Scientist: The target is a bacterial sulfurtransferase. Its site consists mostly of helices and an adjoining loop, with both charged and hydrophobic side chains.

The target sequence is: MTDHPLDTKGLQCPLPVLRARKAIRAIAIGETLTVEATDPGARKDFPAFCEATGNRLLSVGEQDGILRFVIERTA

The starting antibody Fv, numbered sequentially along each chain, is: VH: EVQLVQSGAEVKKPGASVKVSCKASGYISDIQYFHWVRQAPGQGLEWIGGIFLPSGNTIYRRKFQGRVTMTADTSTSTVYMELSSLRSEDTAVYYCARQDDIALAYWGQGTLVTVSS VL: DVQVTQSPSSLSASVGDRVTITCRSSQSLLDSFGDNYLSWYLHKPGKAPQLLIYEASNRASGVPDRFSGSGSGTDFTLTISSLQPEDFATYYCMQQYNSPWTFGQGTKVEIK

A model of the two together, with the target as the first chain:
Amino acid sequence: MTDHPLDTKGLQCPLPVLRARKAIRAIAIGETLTVEATDPGARKDFPAFCEATGNRLLSVGEQDGILRFVIERTA
Amino acid sequence: EVQLVQSGAEVKKPGASVKVSCKASGYISDIQYFHWVRQAPGQGLEWIGGIFLPSGNTIYRRKFQGRVTMTADTSTSTVYMELSSLRSEDTAVYYCARQDDIALAYWGQGTLVTVSS
Amino acid sequence: DVQVTQSPSSLSASVGDRVTITCRSSQSLLDSFGDNYLSWYLHKPGKAPQLLIYEASNRASGVPDRFSGSGSGTDFTLTISSLQPEDFATYYCMQQYNSPWTFGQGTKVEIK
């Protein structure tokens, strides 16, 4: 399974989600996008993004203030 | 086609609050970010803040923090901006705008808010 | 905060003139994908602002091809190749690279 990194550290709402939307449209169905973010709002935004767009949120993690979202393109 | 229709003009006294509505026709379940922008007489455009749907997260320009609240009612496809503790310098035309991707592609017609004693 | 500054603040021109407006950003608006987060808007009194250009150089749907945008990073230009009567308005650039979103101070294009 091919994974695509996306760095949004230092960006604030709405930019992490907008960049993720652009990035996920450019990858194949079944591939994953791994997003790094530091904006606390991302905790609510990425699950909501996945639900609204029909893409699957595979994992959410945090280490040293960096949030990581692994999103599978399913739609 | 997306249309944004705003509530009508308001006349307020200093210290009051105003709540402007913005109804989107053609609302869809995709992600949307709505913004509020104002223009005071003789001034340029000023971004106030925005609300991200569906999460409901908001971000406000610092100078409005504590006086502005943005909310949404997805059942009616309507977003709101409430500005409290009004001052004469808050007299402006208030616009809602919808961001699709990277730009403010759709704008409401504007709502004049006049603050006068 | 990211500041964007337009030049000139105003100009007088005649129908048919070529007009250029510049926008300078206090920091780069270019992302790692090569996209610039700068847009241009037209605004007339009593009307809603209208999107002209997004991502520095792409015309929005329905915008005439006399409008073009160029530049990258910190320096951007809006060009109107042949000014028409409906183009007398105030023009704004806006950065969307980082919050808060900020507009330039505006450039008023007036009839000579």
């Amino acid at each position: 399974m091919t994974d695509h990194p996306l760095d949004t550290k230092g960006l604030q709402c709405p930019l992490p989600v907008l960049r993720a939307r652009k990035a996920i449209r450019a990858i194949a169905i079944g591939e994953t996008l791994t997003v790094e973010a530091t904006d606390p709002g991302a905790r609510k935004d990425f699950p909501a993004f996945c639900e609204a767009t029909g893409n699957r949120l595979l994992s959410v993690g945090e280490q040293d203030g960096i949030l990581r979202f692994v999103i599978e393109r399913t739609a | 086609e997306v249309q944004l229709v705003q509530s009508g003009a308001e006349v307020k006294k200093p210290g009051a609050s105003v709540k402007v509505s913005c109804k989107a026709s053609g609302y869809i379940s995709d992600i949307q970010y709505f913004h509020w922008v104002r223009q005071a007489p003789g001034q340029g455009l000023e971004w106030i803040g925005g609300i991200f749907l569906p999460s409901g997260n908001t971000i406000y320009r610092r100078k409005f923090q504590g006086r502005v609240t943005m909310t949404a009612d997805t059942s009616t496809s309507t977003v709101y901006m409430e500005l409290s503790s009004l001052r004469s310098e808050d007299t402006a035309v208030y616009y809602c705008a919808r961001q699709d991707d990277i730009a403010l592609a759709y704008w409401g017609q504007g709502t004049l808010v006049t603050v006068s004693s | 905060d990211v500041q964007v500054t337009q030049s000139p603040s105003s100009l007088s021109a005649s129908v048919g003139d070529r007009v250029t407006i510049t926008c300078r950003s206090s920091q780069s608006l270019l992302d790692s994908f090569g996209d610039n987060y700068l847009s241009w808007y037209l605004h007339k009194p009593g009307k809603a602002p209208q999107l002209l250009i997004y991502e520095a150089s792409n015309r929005a749907s329905g915008v005439p091809d006399r409008f073009s945008g160029s530049g990258s990073g910190t320096d951007f230009t809006l060009t109107i190749s042949s000014l028409q009567p409906e183009d007398f308005a105030t023009y704004y650039c806006m950065q969307q690279y980082n919050s808060p979103w900020t507009f330039g101070q505006g450039t008023k294009v007036e009839i000579k």

Colleague: All structures and binding outcomes here are predictions, with no affinity measurements behind them. Each design is compared with the baseline, the best one so far. Antibody residues carry VH or VL; the others are the target's.

Scientist: The first design combines VH I31→T and VL D31→Q. The isoleucine rests against R21 and F49, and the aspartate grazes R19. What happens?

Colleague: Computed binding is about level, so the start remains the baseline. Threonine keeps both neighbors and adds a hydrogen bond to R21. Glutamine settles against R19 while VL Y97 loses that contact, so gains and losses may cancel.

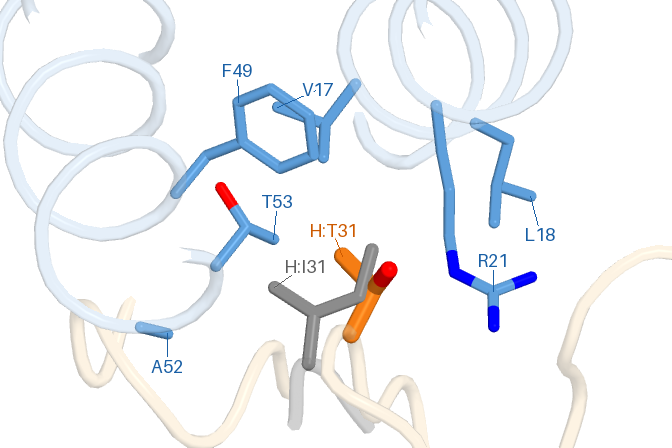
VH I31→T near R21 and F49, with the old side chain gray, the new one orange and target residues blue. Each close-up shows one of several predicted models, with close polar atoms joined by dashes; the text counts only contacts that most of the models share.

Scientist: What about VH Y33→F, whose tyrosine lies against C13 and P14?

Colleague: Computed binding goes up, and this becomes the baseline. The ring keeps P14. Elsewhere, VL D31 gains a salt bridge to K22, and VH D30 trades its R21 bridge for contact with A52. A ring without the hydroxyl may better suit the nonpolar proline.

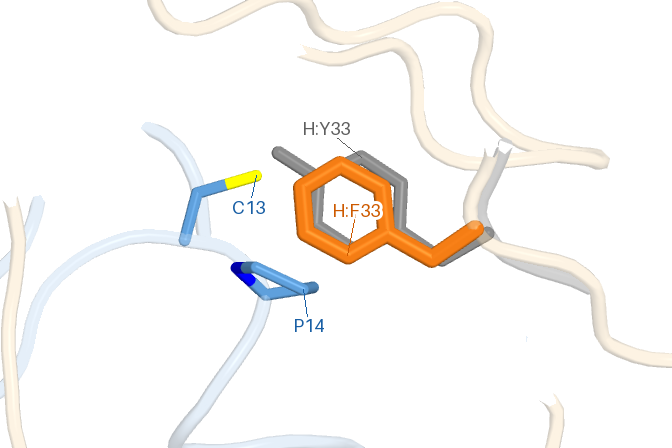
VH Y33→F beside C13 and P14.

Scientist: And VL F33→P, replacing a ring that touches A23?

Colleague: Predicted binding hardly moves, and the edit is dropped. Proline only brushes L6, while the VL D31 bridge to K22 and the VL W101 contact with P14 disappear. The contacts don't explain why this is tolerated.

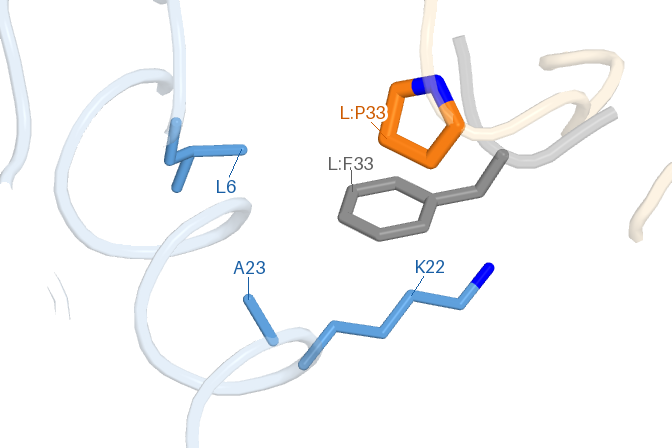
VL F33→P with L6, K22 and A23.

Scientist: Next come VH A103→P and VL Q96→S. The alanine has no stable target contact, and the glutamine skims L15.

Colleague: The pair is computed to be favorable, and both join the baseline. Proline makes no lasting contact either, and serine only skims L15 and R19. An effect on loop shape is possible, but neither edit can be credited alone.

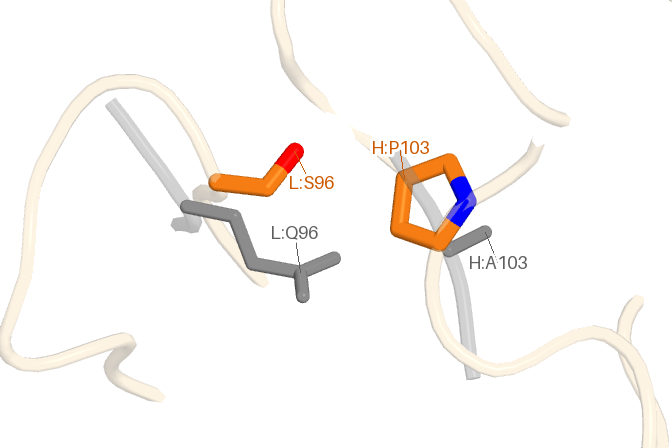
VL Q96→S and VH A103→P, with no target residue near enough to show.

Scientist: How about VH I31→V with VL N98→K? The isoleucine touches R21 and F49, and its backbone hydrogen-bonds to R21. The asparagine touches L11 and hydrogen-bonds to the backbone of G10 and Q12.

Colleague: Together they are expected to hurt, so neither stays. Valine keeps its neighbors without the hydrogen bond, and lysine finds no steady partner. Either loss could be responsible.

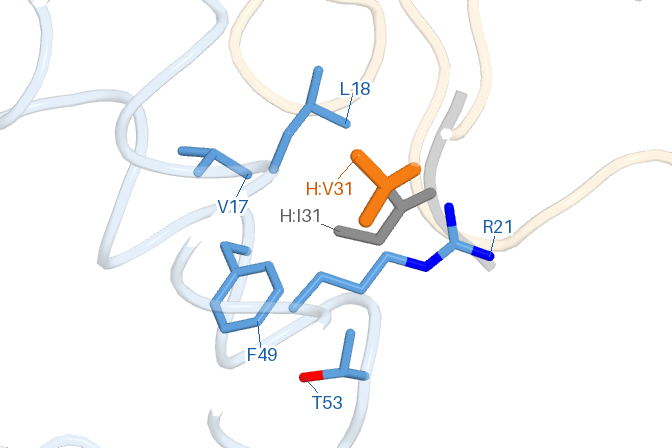
VH I31→V among V17, L18, R21 and F49.

Scientist: What does VL N98→S do alone, at that same G10 to Q12 loop?

Colleague: Computed binding goes down, and the asparagine stays. Serine merely grazes L15. It is polar, but probably too short to reach the backbone as the amide does.

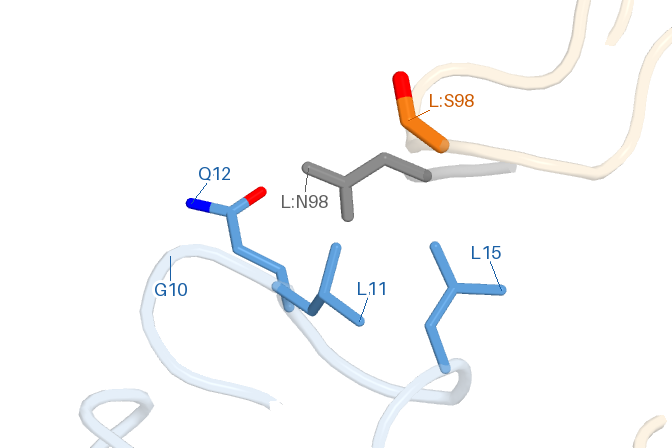
VL N98→S with G10, L11, Q12 and L15.

Scientist: Suppose VL N98→V changes that loop contact, while VH S29→F replaces a serine hydrogen-bonded to R21?

Colleague: That design is computed to be unfavorable and is set aside. Phenylalanine leans on R21, and valine has no consistent contact. Neither side chain can hydrogen-bond, which plausibly explains the cost.

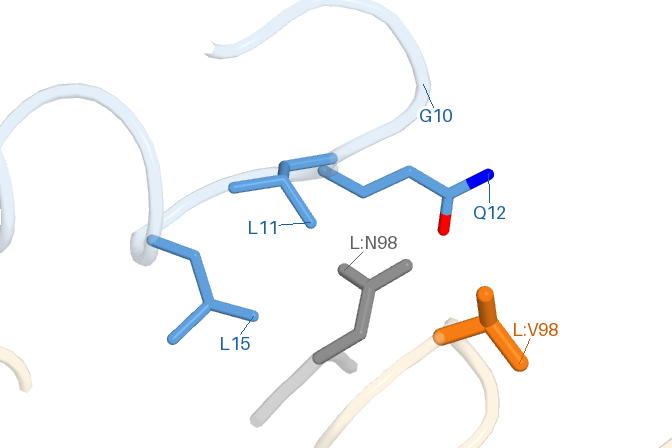
VL N98→V with G10, L11, Q12 and L15.

Scientist: VH P54 sits against A48 and A52. What comes of VH P54→F?

Colleague: Computed binding is essentially unchanged, so proline remains. Phenylalanine keeps only A52. VH D30 gains a bridge to R25, and VH F52 and VH I59 reach C13, perhaps offsetting contacts that VL loses with L6, G10 and L11.

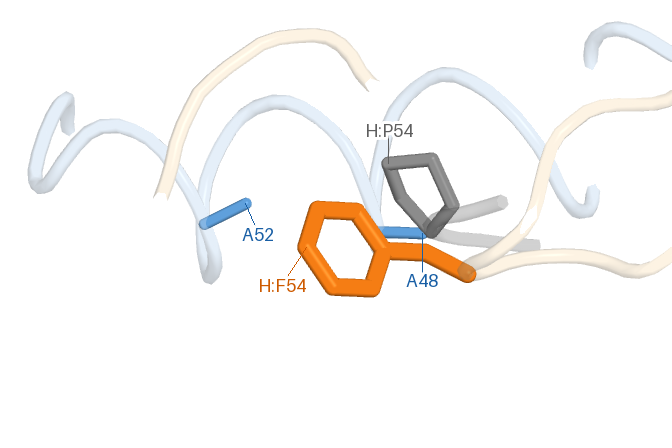
VH P54→F beside A48 and A52.

Scientist: Now take VH S29→Y and VH N57→D. The serine bonds to R21. The asparagine touches K44 and hydrogen-bonds to D45 and the G41 backbone.

Colleague: These are expected to hurt, and the baseline holds. Tyrosine scarcely reaches R21. Aspartate touches C13 and D45 without the old hydrogen bonds, and its negative charge lies near D39 and D45, so repulsion probably contributes.

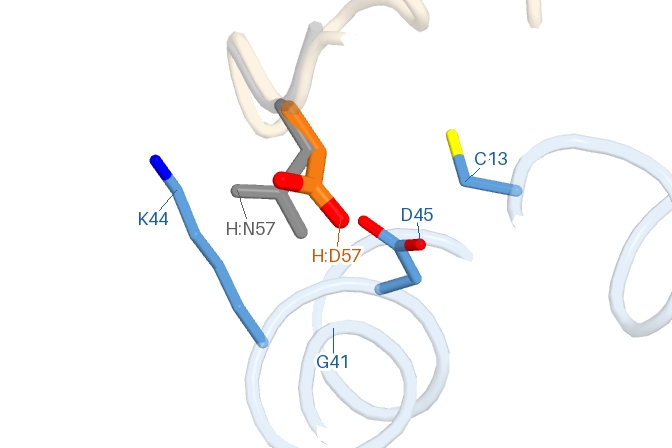
VH N57→D among C13, G41, K44 and D45.

Scientist: What of VH S55→T with VL D35→L? The serine hydrogen-bonds with K44 and D45, and the aspartate forms a salt bridge with K22.

Colleague: Computed binding goes down sharply, and both are discarded. Threonine preserves the serine's contacts. Leucine touches K22 but cannot pair with its charge, making it the likelier cause, though VL N98 also loses its hydrogen bonds.

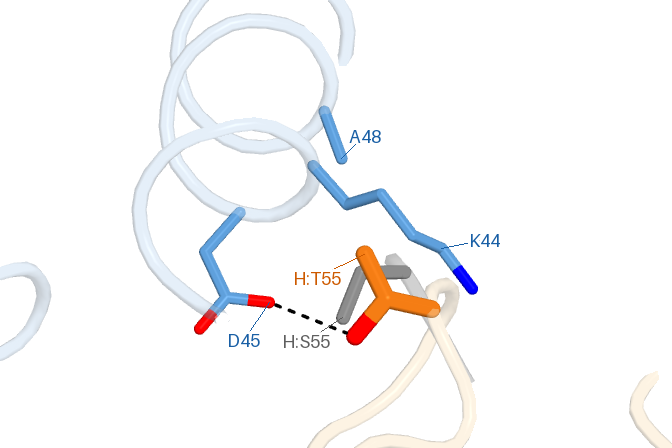
VH S55→T with K44, D45 and A48.

Scientist: And VH I31→W with VH D101→W? The isoleucine meets R21 and F49, while the aspartate bridges to R21 and R25.

Colleague: The combination is computed to be strongly unfavorable and isn't kept. VH W31 reaches L18 as well, and VH W101 lies against R21, but the salt bridges and the VL N98 hydrogen bonds vanish. Added bulk seems a poor substitute for those polar interactions.

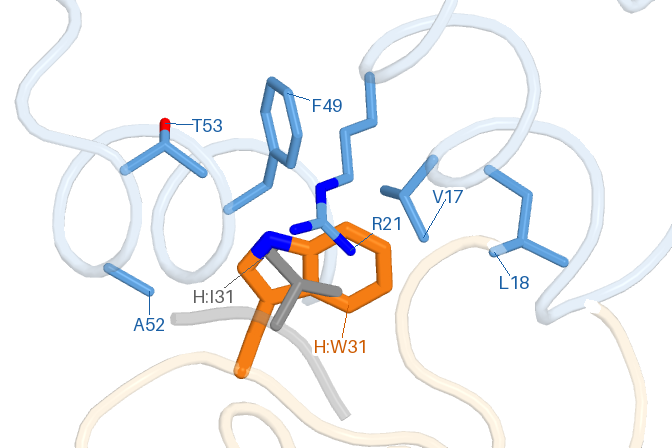
VH I31→W among L18, R21 and F49.

Scientist: VH F33→Y restores tyrosine against P14, and VL S96→E replaces a serine lightly touching L15 and R19. How do they fare?

Colleague: They are computed to be roughly neutral, leaving the baseline in place. Both positions keep their contacts. Glutamate might offset the earlier preference for phenylalanine, but the contacts don't show how.

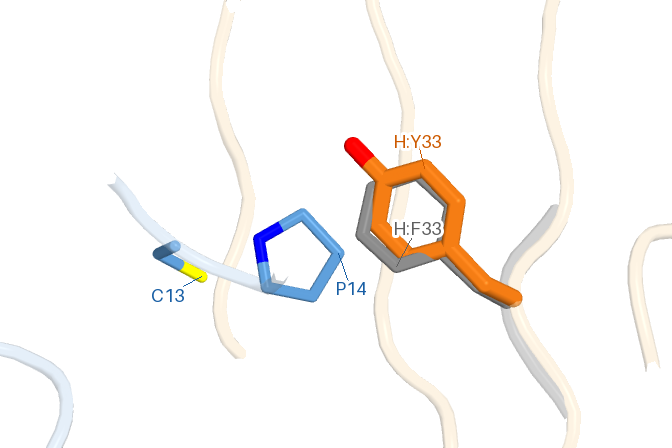
VH F33→Y beside C13 and P14.

Scientist: What about VL D35→I alone, at the aspartate paired with K22?

Colleague: It is expected to hurt, so aspartate stays. Isoleucine holds no steady contact, and VL N98 again loses its hydrogen bonds. Both hydrophobic replacements suggest that the charge here helps seat VL.

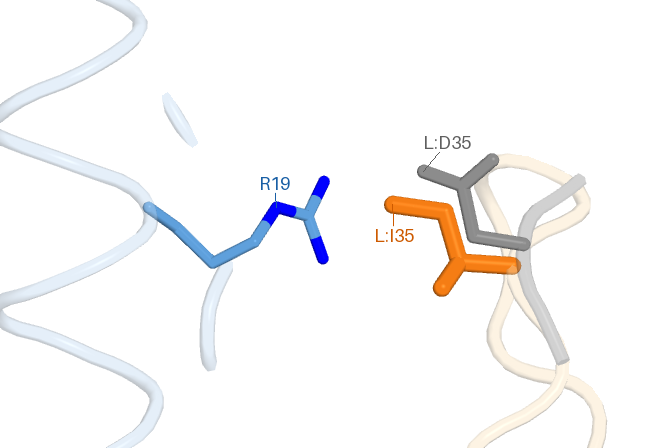
VL D35→I near R19, with the old binder overlaid on the new pose.

Scientist: VL D31 also bridges to K22. What does VL D31→N do?

Colleague: Computed binding goes down a long way, and the edit is rejected. Asparagine only brushes R19, and VH N57 shifts from K44 to C13. Since the side chain's size is nearly the same, the lost charge is the likely reason.

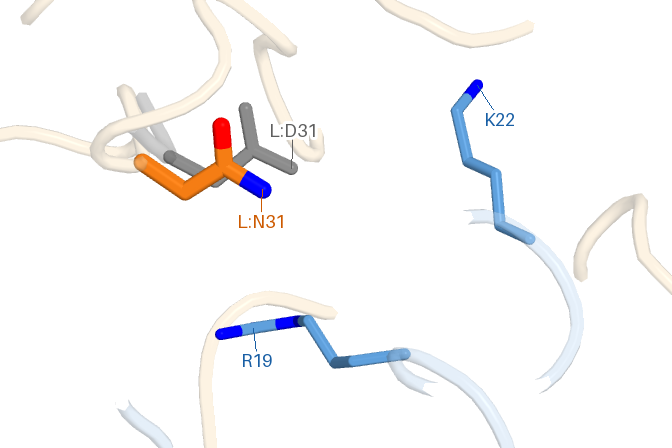
VL D31→N with R19 and K22.

Scientist: Now VH S55→T, at K44 and D45, comes with VL N98→E, at the G10 to Q12 loop.

Colleague: This pair is computed to be unfavorable, and neither carries forward. Threonine keeps most contacts but loses its backbone bond to K44, and nearby VH contacts thin out. Glutamate just skims L15, so losing the asparagine's bonds is again a plausible cause.

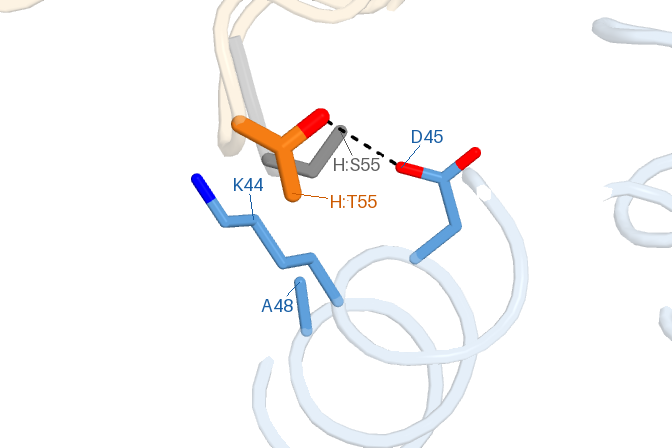
VH S55→T beside K44, D45 and A48.

Scientist: How do VH D30→Y and VH I59→Q do? In this baseline, the aspartate bridges to R21 and the isoleucine touches Q12.

Colleague: Computed binding goes down, so the baseline stands. Tyrosine rests on A52, and glutamine hydrogen-bonds to Q12 while VL N98 loses its bond there. That exchange may leave nothing to repay the missing salt bridge.

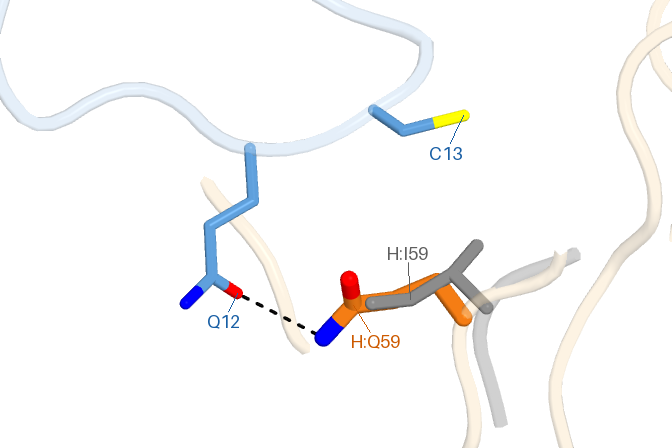
VH I59→Q with Q12 and C13.

Scientist: Consider VL Y37→E with VL W101→F. The tyrosine hydrogen-bonds to R19 and K22, and the tryptophan contacts L15.

Colleague: These edits are expected to help, and both enter the baseline. Glutamate only grazes R19, and phenylalanine keeps L15. VL F33 now lies against R19 and K22, and VH I59 reaches C13, though VH N57 loses its G41 bond. Smaller side chains may allow a closer fit, and glutamate may suit the positive surroundings, but their effects can't be separated.

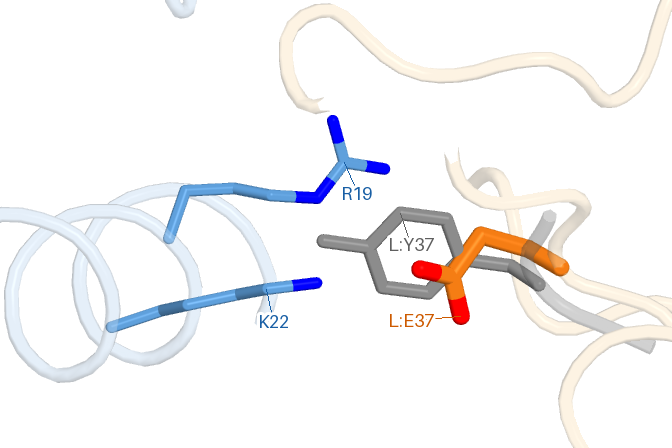
VL Y37→E near R19 and K22.

Scientist: Which design is best overall?

Colleague: That one, with computed binding far above the start. It carries VH Y33→F, VH A103→P, VL Y37→E, VL Q96→S and VL W101→F.

Its sequence is: VH: EVQLVQSGAEVKKPGASVKVSCKASGYISDIQFFHWVRQAPGQGLEWIGGIFLPSGNTIYRRKFQGRVTMTADTSTSTVYMELSSLRSEDTAVYYCARQDDIPLAYWGQGTLVTVSS VL: DVQVTQSPSSLSASVGDRVTITCRSSQSLLDSFGDNELSWYLHKPGKAPQLLIYEASNRASGVPDRFSGSGSGTDFTLTISSLQPEDFATYYCMQSYNSPFTFGQGTKVEIK

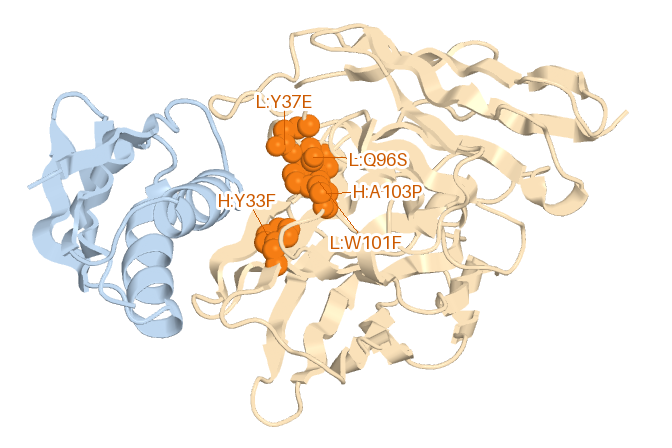
The final complex, with the target pale blue, the binder pale orange and side chains that differ from the start as orange spheres.

Scientist: So what does this target want from a binder?

Colleague: The predictions favor acidic side chains facing its basic helix: VH D101 at R21 and R25, and VL D35 and VL E55 at K22. They also favor aspartate over asparagine at VL position 31, although its bridge is absent from the final model and an early design containing glutamine there is neutral.

They favor VL N98 for the backbone of G10 and Q12, and small, uncharged hydrogen-bonding residues, VH S55 and VH N57, at D45. Nonpolar contact comes from VH I31 at F49, VH F33 at P14, VH F52 at V17 and VL F101 at L15. Some of these roles, including those of VL E55 and VH F52, rest on modelled contacts alone.

The predictions argue against trading salt bridges for hydrophobic bulk, replacing VL N98, or placing negative charge beside D39 and D45.